Designing a minibinder for a Pseudoxanthomonas LprI family protein

The binder covers a patch of helices and loops on its target, a lysozyme inhibitor LprI family protein from Pseudoxanthomonas. The helices expose methionine and leucine side chains, while the loops carry charged residues and a pair of glycines.

Target sequence: MEELSARSRIPTSELRQLLDDCERTQRSMNICAFRNFVAWDLELDAALKAKRESASLQCRADLDRAHAAWEAERDRACYEETEVDAGGSMRPMLISGCKTDLTRARLVFVGKMDACP

Starting minibinder, 81 residues: MKSPKEILKKFIEKYHPGQLERNPRFREFFERMGKMINSVEKIEIDPDDPDTVYFKNKDGEILDIIKLNEKKKEILEELLK

Modelled complex:
Amino acid sequence: MEELSARSRIPTSELRQLLDDCERTQRSMNICAFRNFVAWDLELDAALKAKRESASLQCRADLDRAHAAWEAERDRACYEETEVDAGGSMRPMLISGCKTDLTRARLVFVGKMDACP
Amino acid sequence: MKSPKEILKKFIEKYHPGQLERNPRFREFFERMGKMINSVEKIEIDPDDPDTVYFKNKDGEILDIIKLNEKKKEILEELLK
């Protein structure tokens, strides 16, 4: 809840109301989709932290740089994919769905990643 | 005259042309919107901002807010005829 509040800039009391029924309003749908993305993003962060903890300082720097580059490309690709929906109230929901799909795929990749040389 | 429910449903379809056919993620989300769309009972224009349109349920709760631009205005006006 606190992480979701920080990323969304919505107070936790309001988030509880929005998340009570993910199908009630377009805003609730957008926030519930964003919550799903955040959950997978945190899973990815945890997997990377585990890889990072066994790595040399140089390898950690390389891992951090690769992750930041991947994140930037994920965000860019999802904004581009949903550009046809620009100005629509459901676009945030579609962006979150796209980011979720890409984050889940990256989590699989990170889980199979060899030890950093 | 289309009901408010039908107007919102068709507005979303027309504003996102081809997405129901080409985009499985859009289709899934659009199907999930059914409950919200079926709850719509009222369409109201903001009295202080004619470019802001509210879709509300029977209790006056805002279900969706649409900020009109020229494309959205054309679509909405056609649906209201």
């Amino acid at each position: 809840m606190e992480e979701l509040s920080a990323r969304s800039r919505i107070p936790t009391s309001e988030l509880r109301q929005l998340l009570d029924d993910c199908e009630r309003t377009q805003r609730s749908m957008n926030i519930c989709a964003f919550r799903n993305f955040v959950a997978w993003d945190l899973e990815l962060d945890a997997a990377l932290k585990a890889k990072r903890e066994s790595a040399s300082l140089q390898c950690r720097a390389d891992l951090d740089r690769a992750h930041a580059a991947w994140e930037a490309e994920r965000d860019r690709a999802c904004y581009e994919e949903t550009e046809v929906d620009a100005g629509g109230s459901m676009r945030p929901m579609l962006i979150s769905g796209c980011k979720t799909d890409l984050t889940r795929a990256r989590l699989v990749f990170v889980g199979k990643m060899d030890a950093c040389p | 005259m289309k009901s408010p429910k039908e107007i919102l449903k068709k507005f979303i379809e027309k504003y996102h042309p081809g997405q129901l056919e080409r985009n499985p993620r859009f289709r899934e989300f659009f199907e999930r919107m059914g409950k919200m769309i079926n709850s719509v009972e009222k369409i109201e224009i903001d009295p202080d901002d004619p470019d802001t349109v509210y879709f509300k349920n029977k209790d006056g709760e805002i279900l969706d807010i649409i900020k009109l631009n020229e494309k959205k205005k054309e679509i909405l006006e056609e649906l209201l005829k």

At the outset, the binder's helix 2 lies across target Met29, Met90, Met93 and Leu94. Its helix 1 meets the target loop around Asp85, and its strand 3 runs past target Gln26. All structures and outcomes here are model predictions, untested by experiment. Each step makes replacements in the parent sequence, meaning the best design so far, and is judged against it.

1. Does Q19H/M36I improve binding, or is it a liability? It is predicted to be a serious liability. In helix 1, His19 gains contact with target Val84. In helix 2, Ile36 keeps the methionine's contacts with target Arg24, Thr25 and Met29 but misses Gln26. Binder Arg32 also gains a salt bridge to target Glu23. Either replacement could be responsible, and neither is kept.

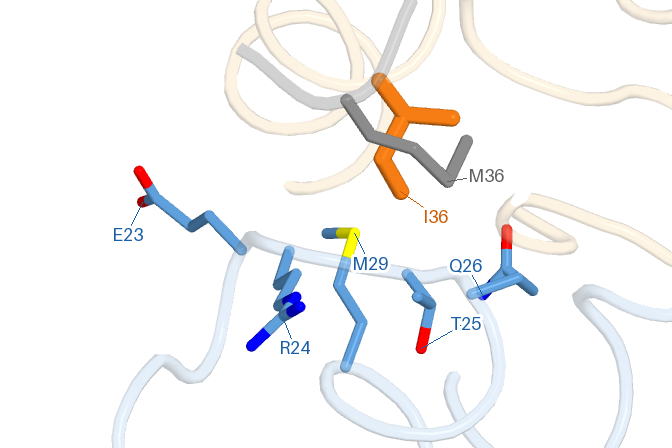
M36I beside target Glu23, Arg24, Thr25, Gln26 and Met29, with the old side chain gray, the new one orange and target residues blue. Throughout, dashed lines are the polar contacts of just the one model drawn; the discussion ignores those that don't recur across predictions.

2. Does binding drop with E61I/D64K? Yes, predicted binding drops sharply. In the parent sequence, loop residue Glu61 forms a salt bridge with target Arg24, and Asp64 in strand 3 hydrogen-bonds to target Ser89. Both carboxylates are removed, but the variant cannot be placed reliably on the target, so its contacts are unknown.

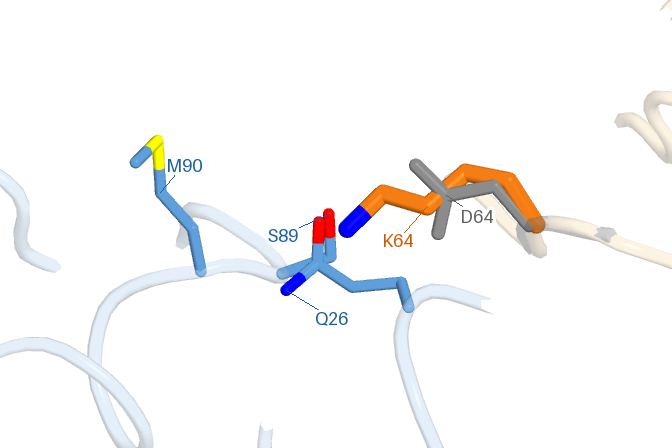
D64K laid onto the parent's pose, near target Gln26, Ser89 and Met90.

3. Does H16W/R25A favour or disfavour binding? It strongly disfavours modelled binding. Trp16 in helix 1 rests against target Met90 and Leu94, giving up the histidine's hydrogen bond to Asp85. Ala25 in helix 2 cannot make the arginine's salt bridges to target Glu81 and Asp101. Losing partners for these acidic residues plausibly outweighs the new packing, though contacts also shift elsewhere.

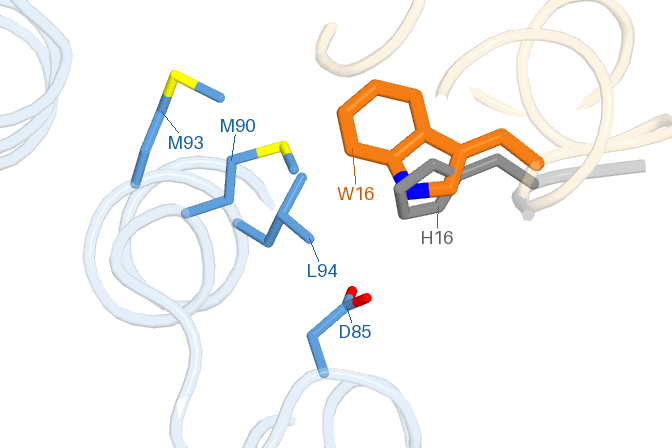
H16W near target Asp85, Met90, Met93 and Leu94, with the old binder laid onto the new pose.

4. Does Y15V/Q19K/I65T bind more tightly or more loosely than the parent sequence? More tightly, by prediction, and it becomes the new parent. In helix 1, Lys19 forms a salt bridge with target Asp85 where glutamine had no lasting contact, while Val15 loses the tyrosine's hydrogen bond to the backbone of target Ala86. Position 65 in strand 3 still only grazes target Ser89. The new charge pair may help, but it is not tested alone.

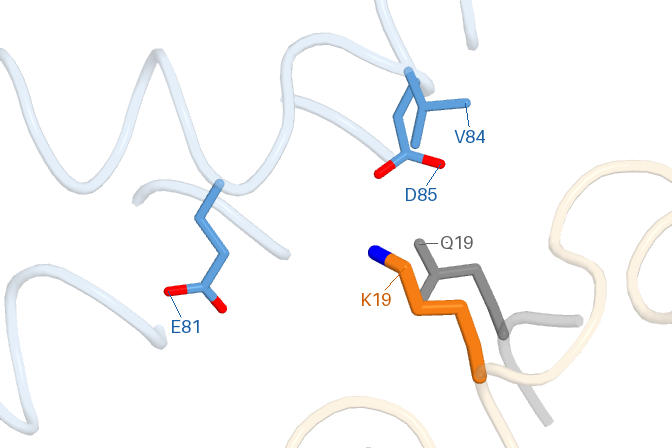
Q19K with target Glu81, Val84 and Asp85.

5. Is M36L predicted to be an improvement? No, it is roughly equal, and methionine stays. Leucine still lies against target Arg24, Thr25 and Gln26 but no longer reaches Met29. A similarly sized nonpolar side chain seems to serve about as well.

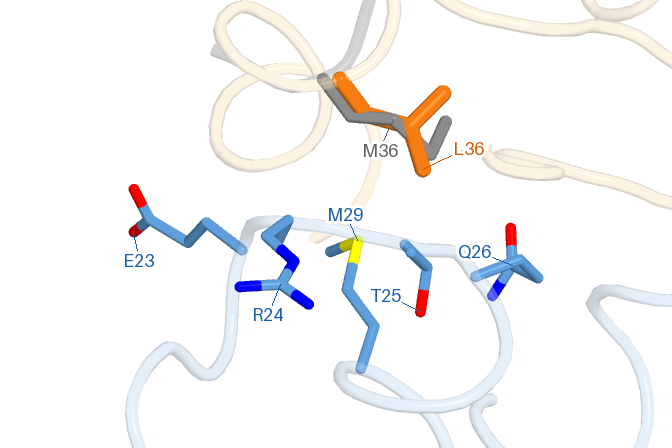
M36L with target Arg24, Thr25, Gln26 and Met29.

6. Is E61N a help to binding or a liability? It is a predicted liability. Binder Glu61 pairs with target Arg24, whereas the shorter, neutral asparagine finds no stable partner. With only one replacement made, the lost salt bridge is the likely cause.

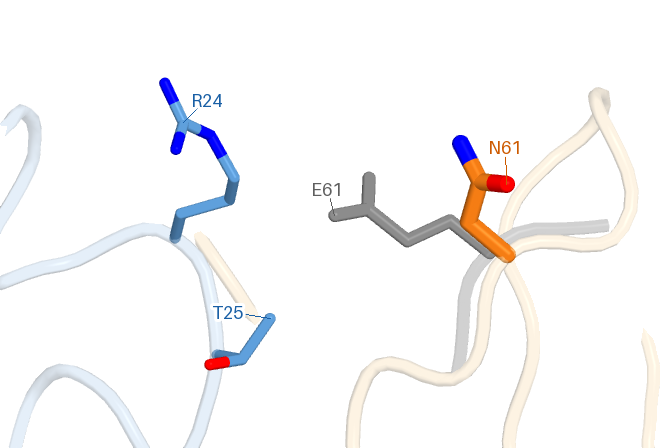
E61N with target Arg24 and Thr25.

7. Does binding fall with I66A? No, computed binding holds steady, and the parent sequence stands. Ile66 in strand 3 only brushes target Ser89, and alanine makes no consistent contact, so there was probably little to lose at the interface.

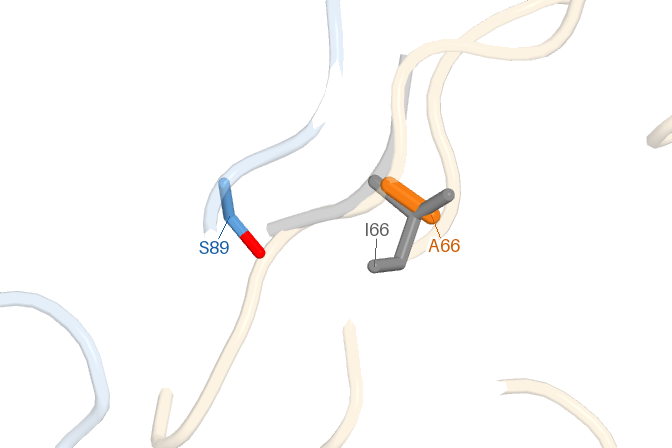
I66A with target Ser89.

8. Is M36E/E61T favourable or unfavourable for binding? It is predicted to be very unfavourable. The pair puts a charge where binder Met36 nestled against target Arg24, Thr25, Gln26 and Met29, and removes the loop carboxylate that paired with Arg24. Both could hurt, but no dependable bound arrangement emerges to show how.

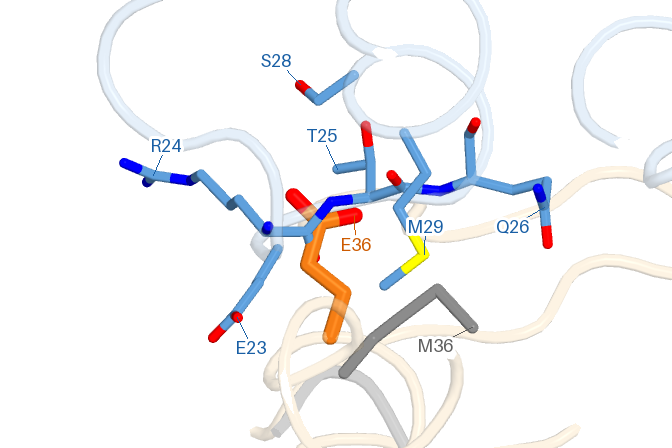
M36E laid onto the parent's pose, near target Glu23, Arg24, Thr25, Gln26 and Met29.

9. Does E61W hold the target more tightly or more loosely? More loosely, in the prediction. Tryptophan leans against target Arg24 but cannot form the glutamate's salt bridge. Together with E61N, this suggests that the position needs negative charge more than mere contact.

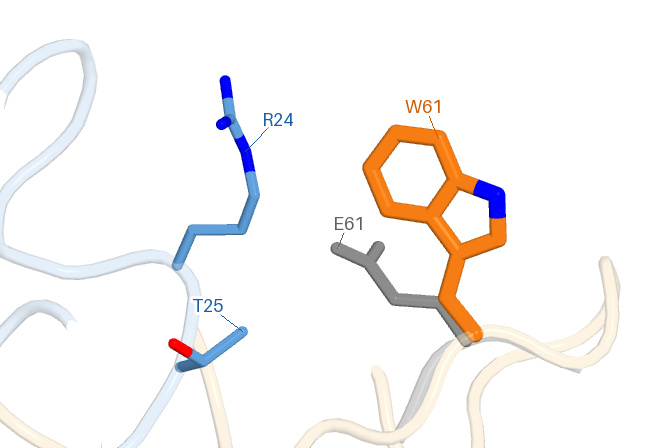
E61W with target Arg24 and Thr25.

10. Is F29N expected to improve on the parent sequence? No, it is a setback. Phe29 in helix 2 covers target Ala33, Met93, Leu94 and Gly97, while asparagine reaches only Met93 and Leu94. A polar amide probably suits this patch poorly, since it must shed water against nonpolar neighbours.

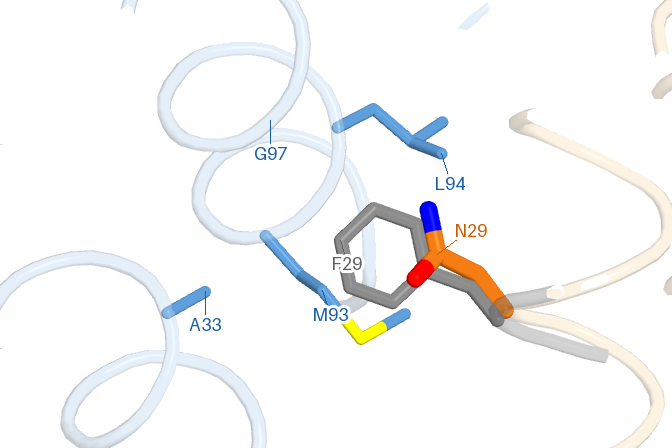
F29N with target Ala33, Met93, Leu94 and Gly97.

11. Does F29L/R32A improve binding or impair it? It improves predicted binding, and both replacements carry forward. Of the phenylalanine's target partners, Leu29 keeps only Met93. Ala32, like the arginine before it in helix 2, skims target Glu23 and Met29. These local contacts do not explain the gain. Shifts elsewhere might: binder Thr65 pairs its backbone with target Ser89 and binder Met33 reaches target Met93, although binder Lys19 loses its salt bridge.

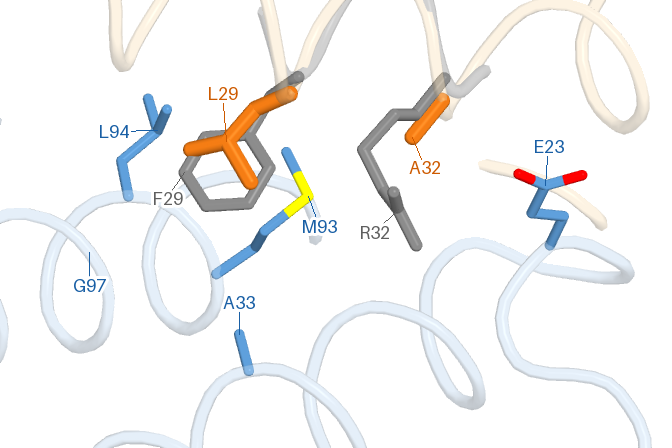
F29L/R32A with target Glu23, Ala33, Met93, Leu94 and Gly97.

12. Does binding drop with P17K/K35R/D64H? No, modelled binding climbs, making this the parent sequence. Arg35 in helix 2 forms salt bridges with target Asp21 and Glu23, where lysine bridged only to Asp21. His64 trades the aspartate's hydrogen bond to target Ser89 for one to Gln26, and also touches target Met90. Position 17 in helix 1 stays off the interface. The new contacts plausibly help, but their shares cannot be separated.

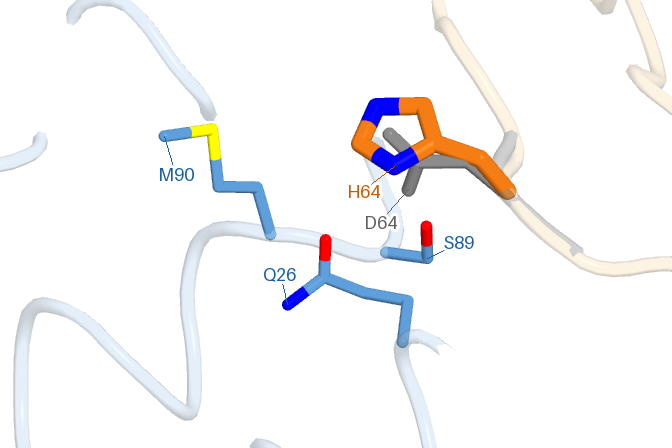
D64H with target Gln26, Ser89 and Met90.

13. Does K67F favour or disfavour binding? It is computed to disfavour it heavily. Lys67 in strand 3 rests on target Gly87. Phenylalanine keeps that contact and adds a backbone hydrogen bond to Gly87 and packing against Gly88. Binder Lys19 regains its bridge to target Asp85, while binder His64 leaves target Met90. The contacts do not account for so large a loss.

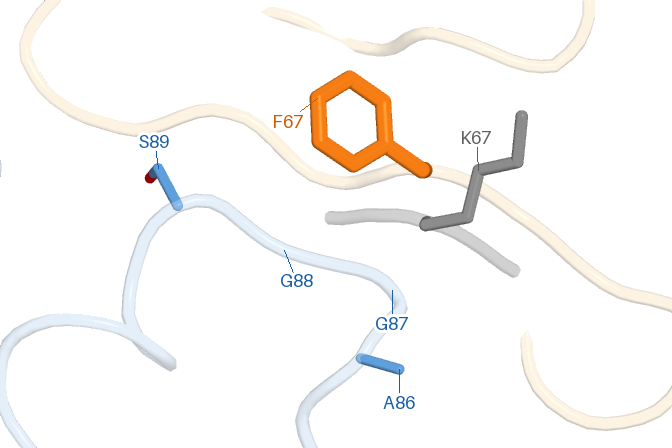
K67F with target Ala86, Gly87, Gly88 and Ser89.

14. Is binding tighter or looser with A32V/M33K/L63H? It is predicted to be much looser. Val32 settles against target Glu23 and Met29, and His63 in strand 3 exchanges the leucine's contact with target Thr25 for a hydrogen bond to the Arg24 backbone. Lys33 in helix 2 hydrogen-bonds to target Gln26 but brings a charge against target Met29 and Met90, where methionine lay. That may be costly, as may the lost bridge from binder Arg35 to target Asp21, though no single replacement can be blamed.

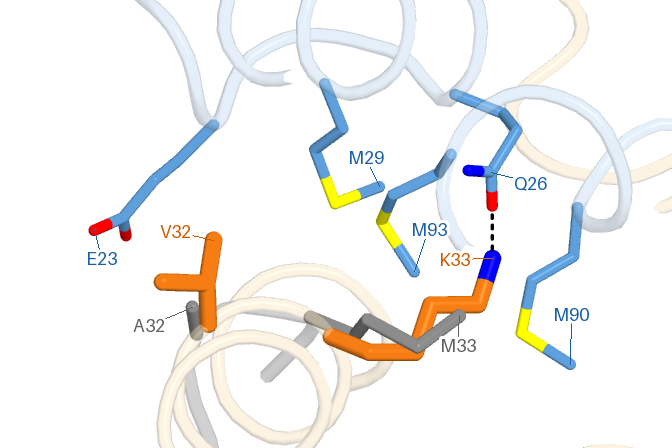
A32V/M33K with target Glu23, Gln26, Met29, Met90 and Met93.

15. Is A32L/K72Y a predicted improvement on the parent sequence? No, it fares worse. Leu32 remains at the fringe of target Glu23 and Met29, and Tyr72 in helix 3 hydrogen-bonds to the backbone of target Val84, as lysine did. Binder Ile12 and His16 even gain contact with target Met90, so the contacts leave the decline unexplained.

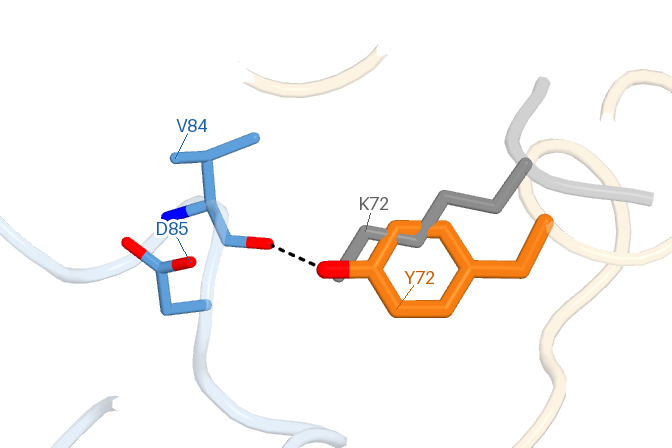
K72Y with target Val84 and Asp85.

16. Does A32R improve binding, or is it a liability? Neither; it is predicted to be neutral, and alanine stays. Both side chains make only glancing contact with target Glu23 and Met29. This reversal hints that F29L mattered more in step 11, although the surrounding sequence has since changed.

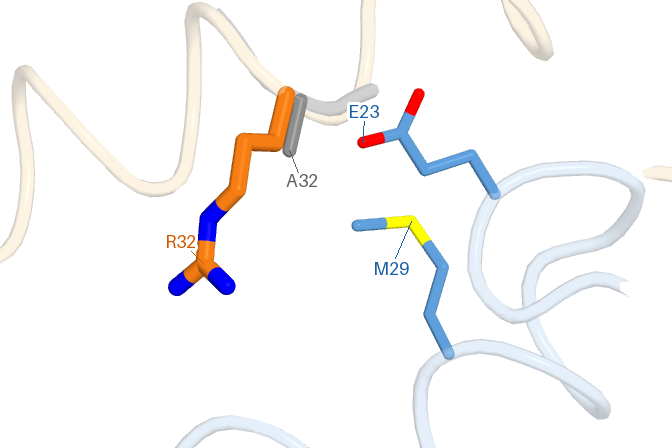
A32R with target Glu23 and Met29.

17. Does binding fall with H16K/T65N? Yes, computed binding falls steeply. Lys16 loses the histidine's hydrogen bond to target Asp85 and finds no other partner. Asn65 keeps the backbone pairing with target Ser89 and adds a hydrogen bond to the Gly87 backbone. As in step 3, a large loss accompanies removal of binder His16, which suggests that it matters, though neither step isolates it.

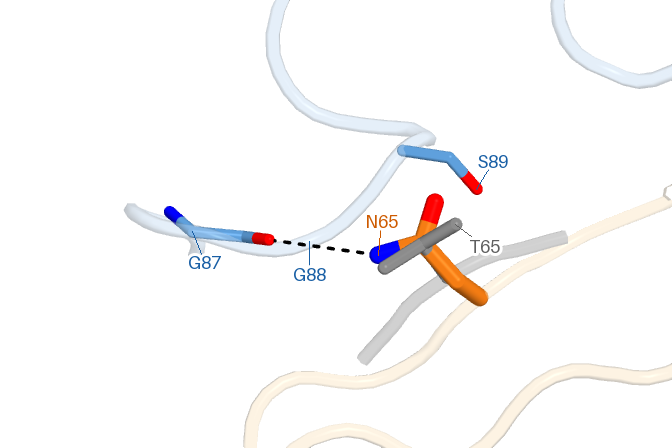
T65N with target Gly87, Gly88 and Ser89.

18. Does L29Y favour or disfavour binding? It favours predicted binding and is kept. Leucine touched only target Met93, whereas tyrosine spreads over Met93, Leu94 and Gly97. Binder Arg25 also gains a hydrogen bond to the backbone of target Gly97. In this parent sequence, the flat ring probably makes better use of the helix surface that glycine leaves open.

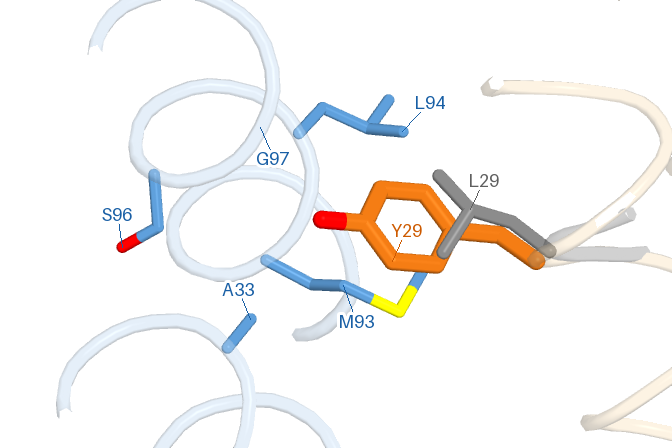
L29Y with target Ala33, Met93, Leu94, Ser96 and Gly97.

The best design is the one from step 18. It carries Y15V/P17K/Q19K/F29Y/R32A/K35R/D64H/I65T, has a confidently modelled interface, and is predicted to be far better than the starting design.

Final sequence: MKSPKEILKKFIEKVHKGKLERNPRFREYFEAMGRMINSVEKIEIDPDDPDTVYFKNKDGEILHTIKLNEKKKEILEELLK

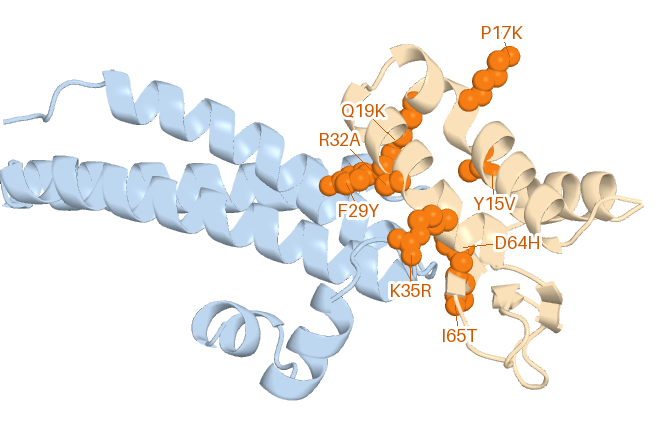
The whole final complex, with the target pale blue, the binder pale orange and side chains that differ from the start as orange spheres.

What does this target want from a binder? At the centre, the predictions favour largely nonpolar side chains on helix 2. Binder Phe26, Tyr29 and Met33 cover target Met29, Met90, Met93, Leu94 and Gly97, and methionine or leucine at binder position 36 lies along target Arg24 and Thr25.

Around that centre, they favour complementary charges. The clearest case is binder Glu61 opposite target Arg24. Combined replacements also support binder Arg35 facing target Asp21 and Glu23, binder Arg25 facing target Asp101, and binder Lys19, which ends up paired with target Glu81. Hydrogen bonds complete the interface: binder His16 and His64 reach target Asp85 and Gln26 respectively, and the backbones of binder Leu63 and Thr65 pair with target Gln26 and Ser89.

The predictions argue against removing the negative charge at binder position 61, placing a small polar residue at 29, or putting phenylalanine at 67. Less directly, they discourage charges at binder positions 33 and 36 and the loss of His16 or Arg25.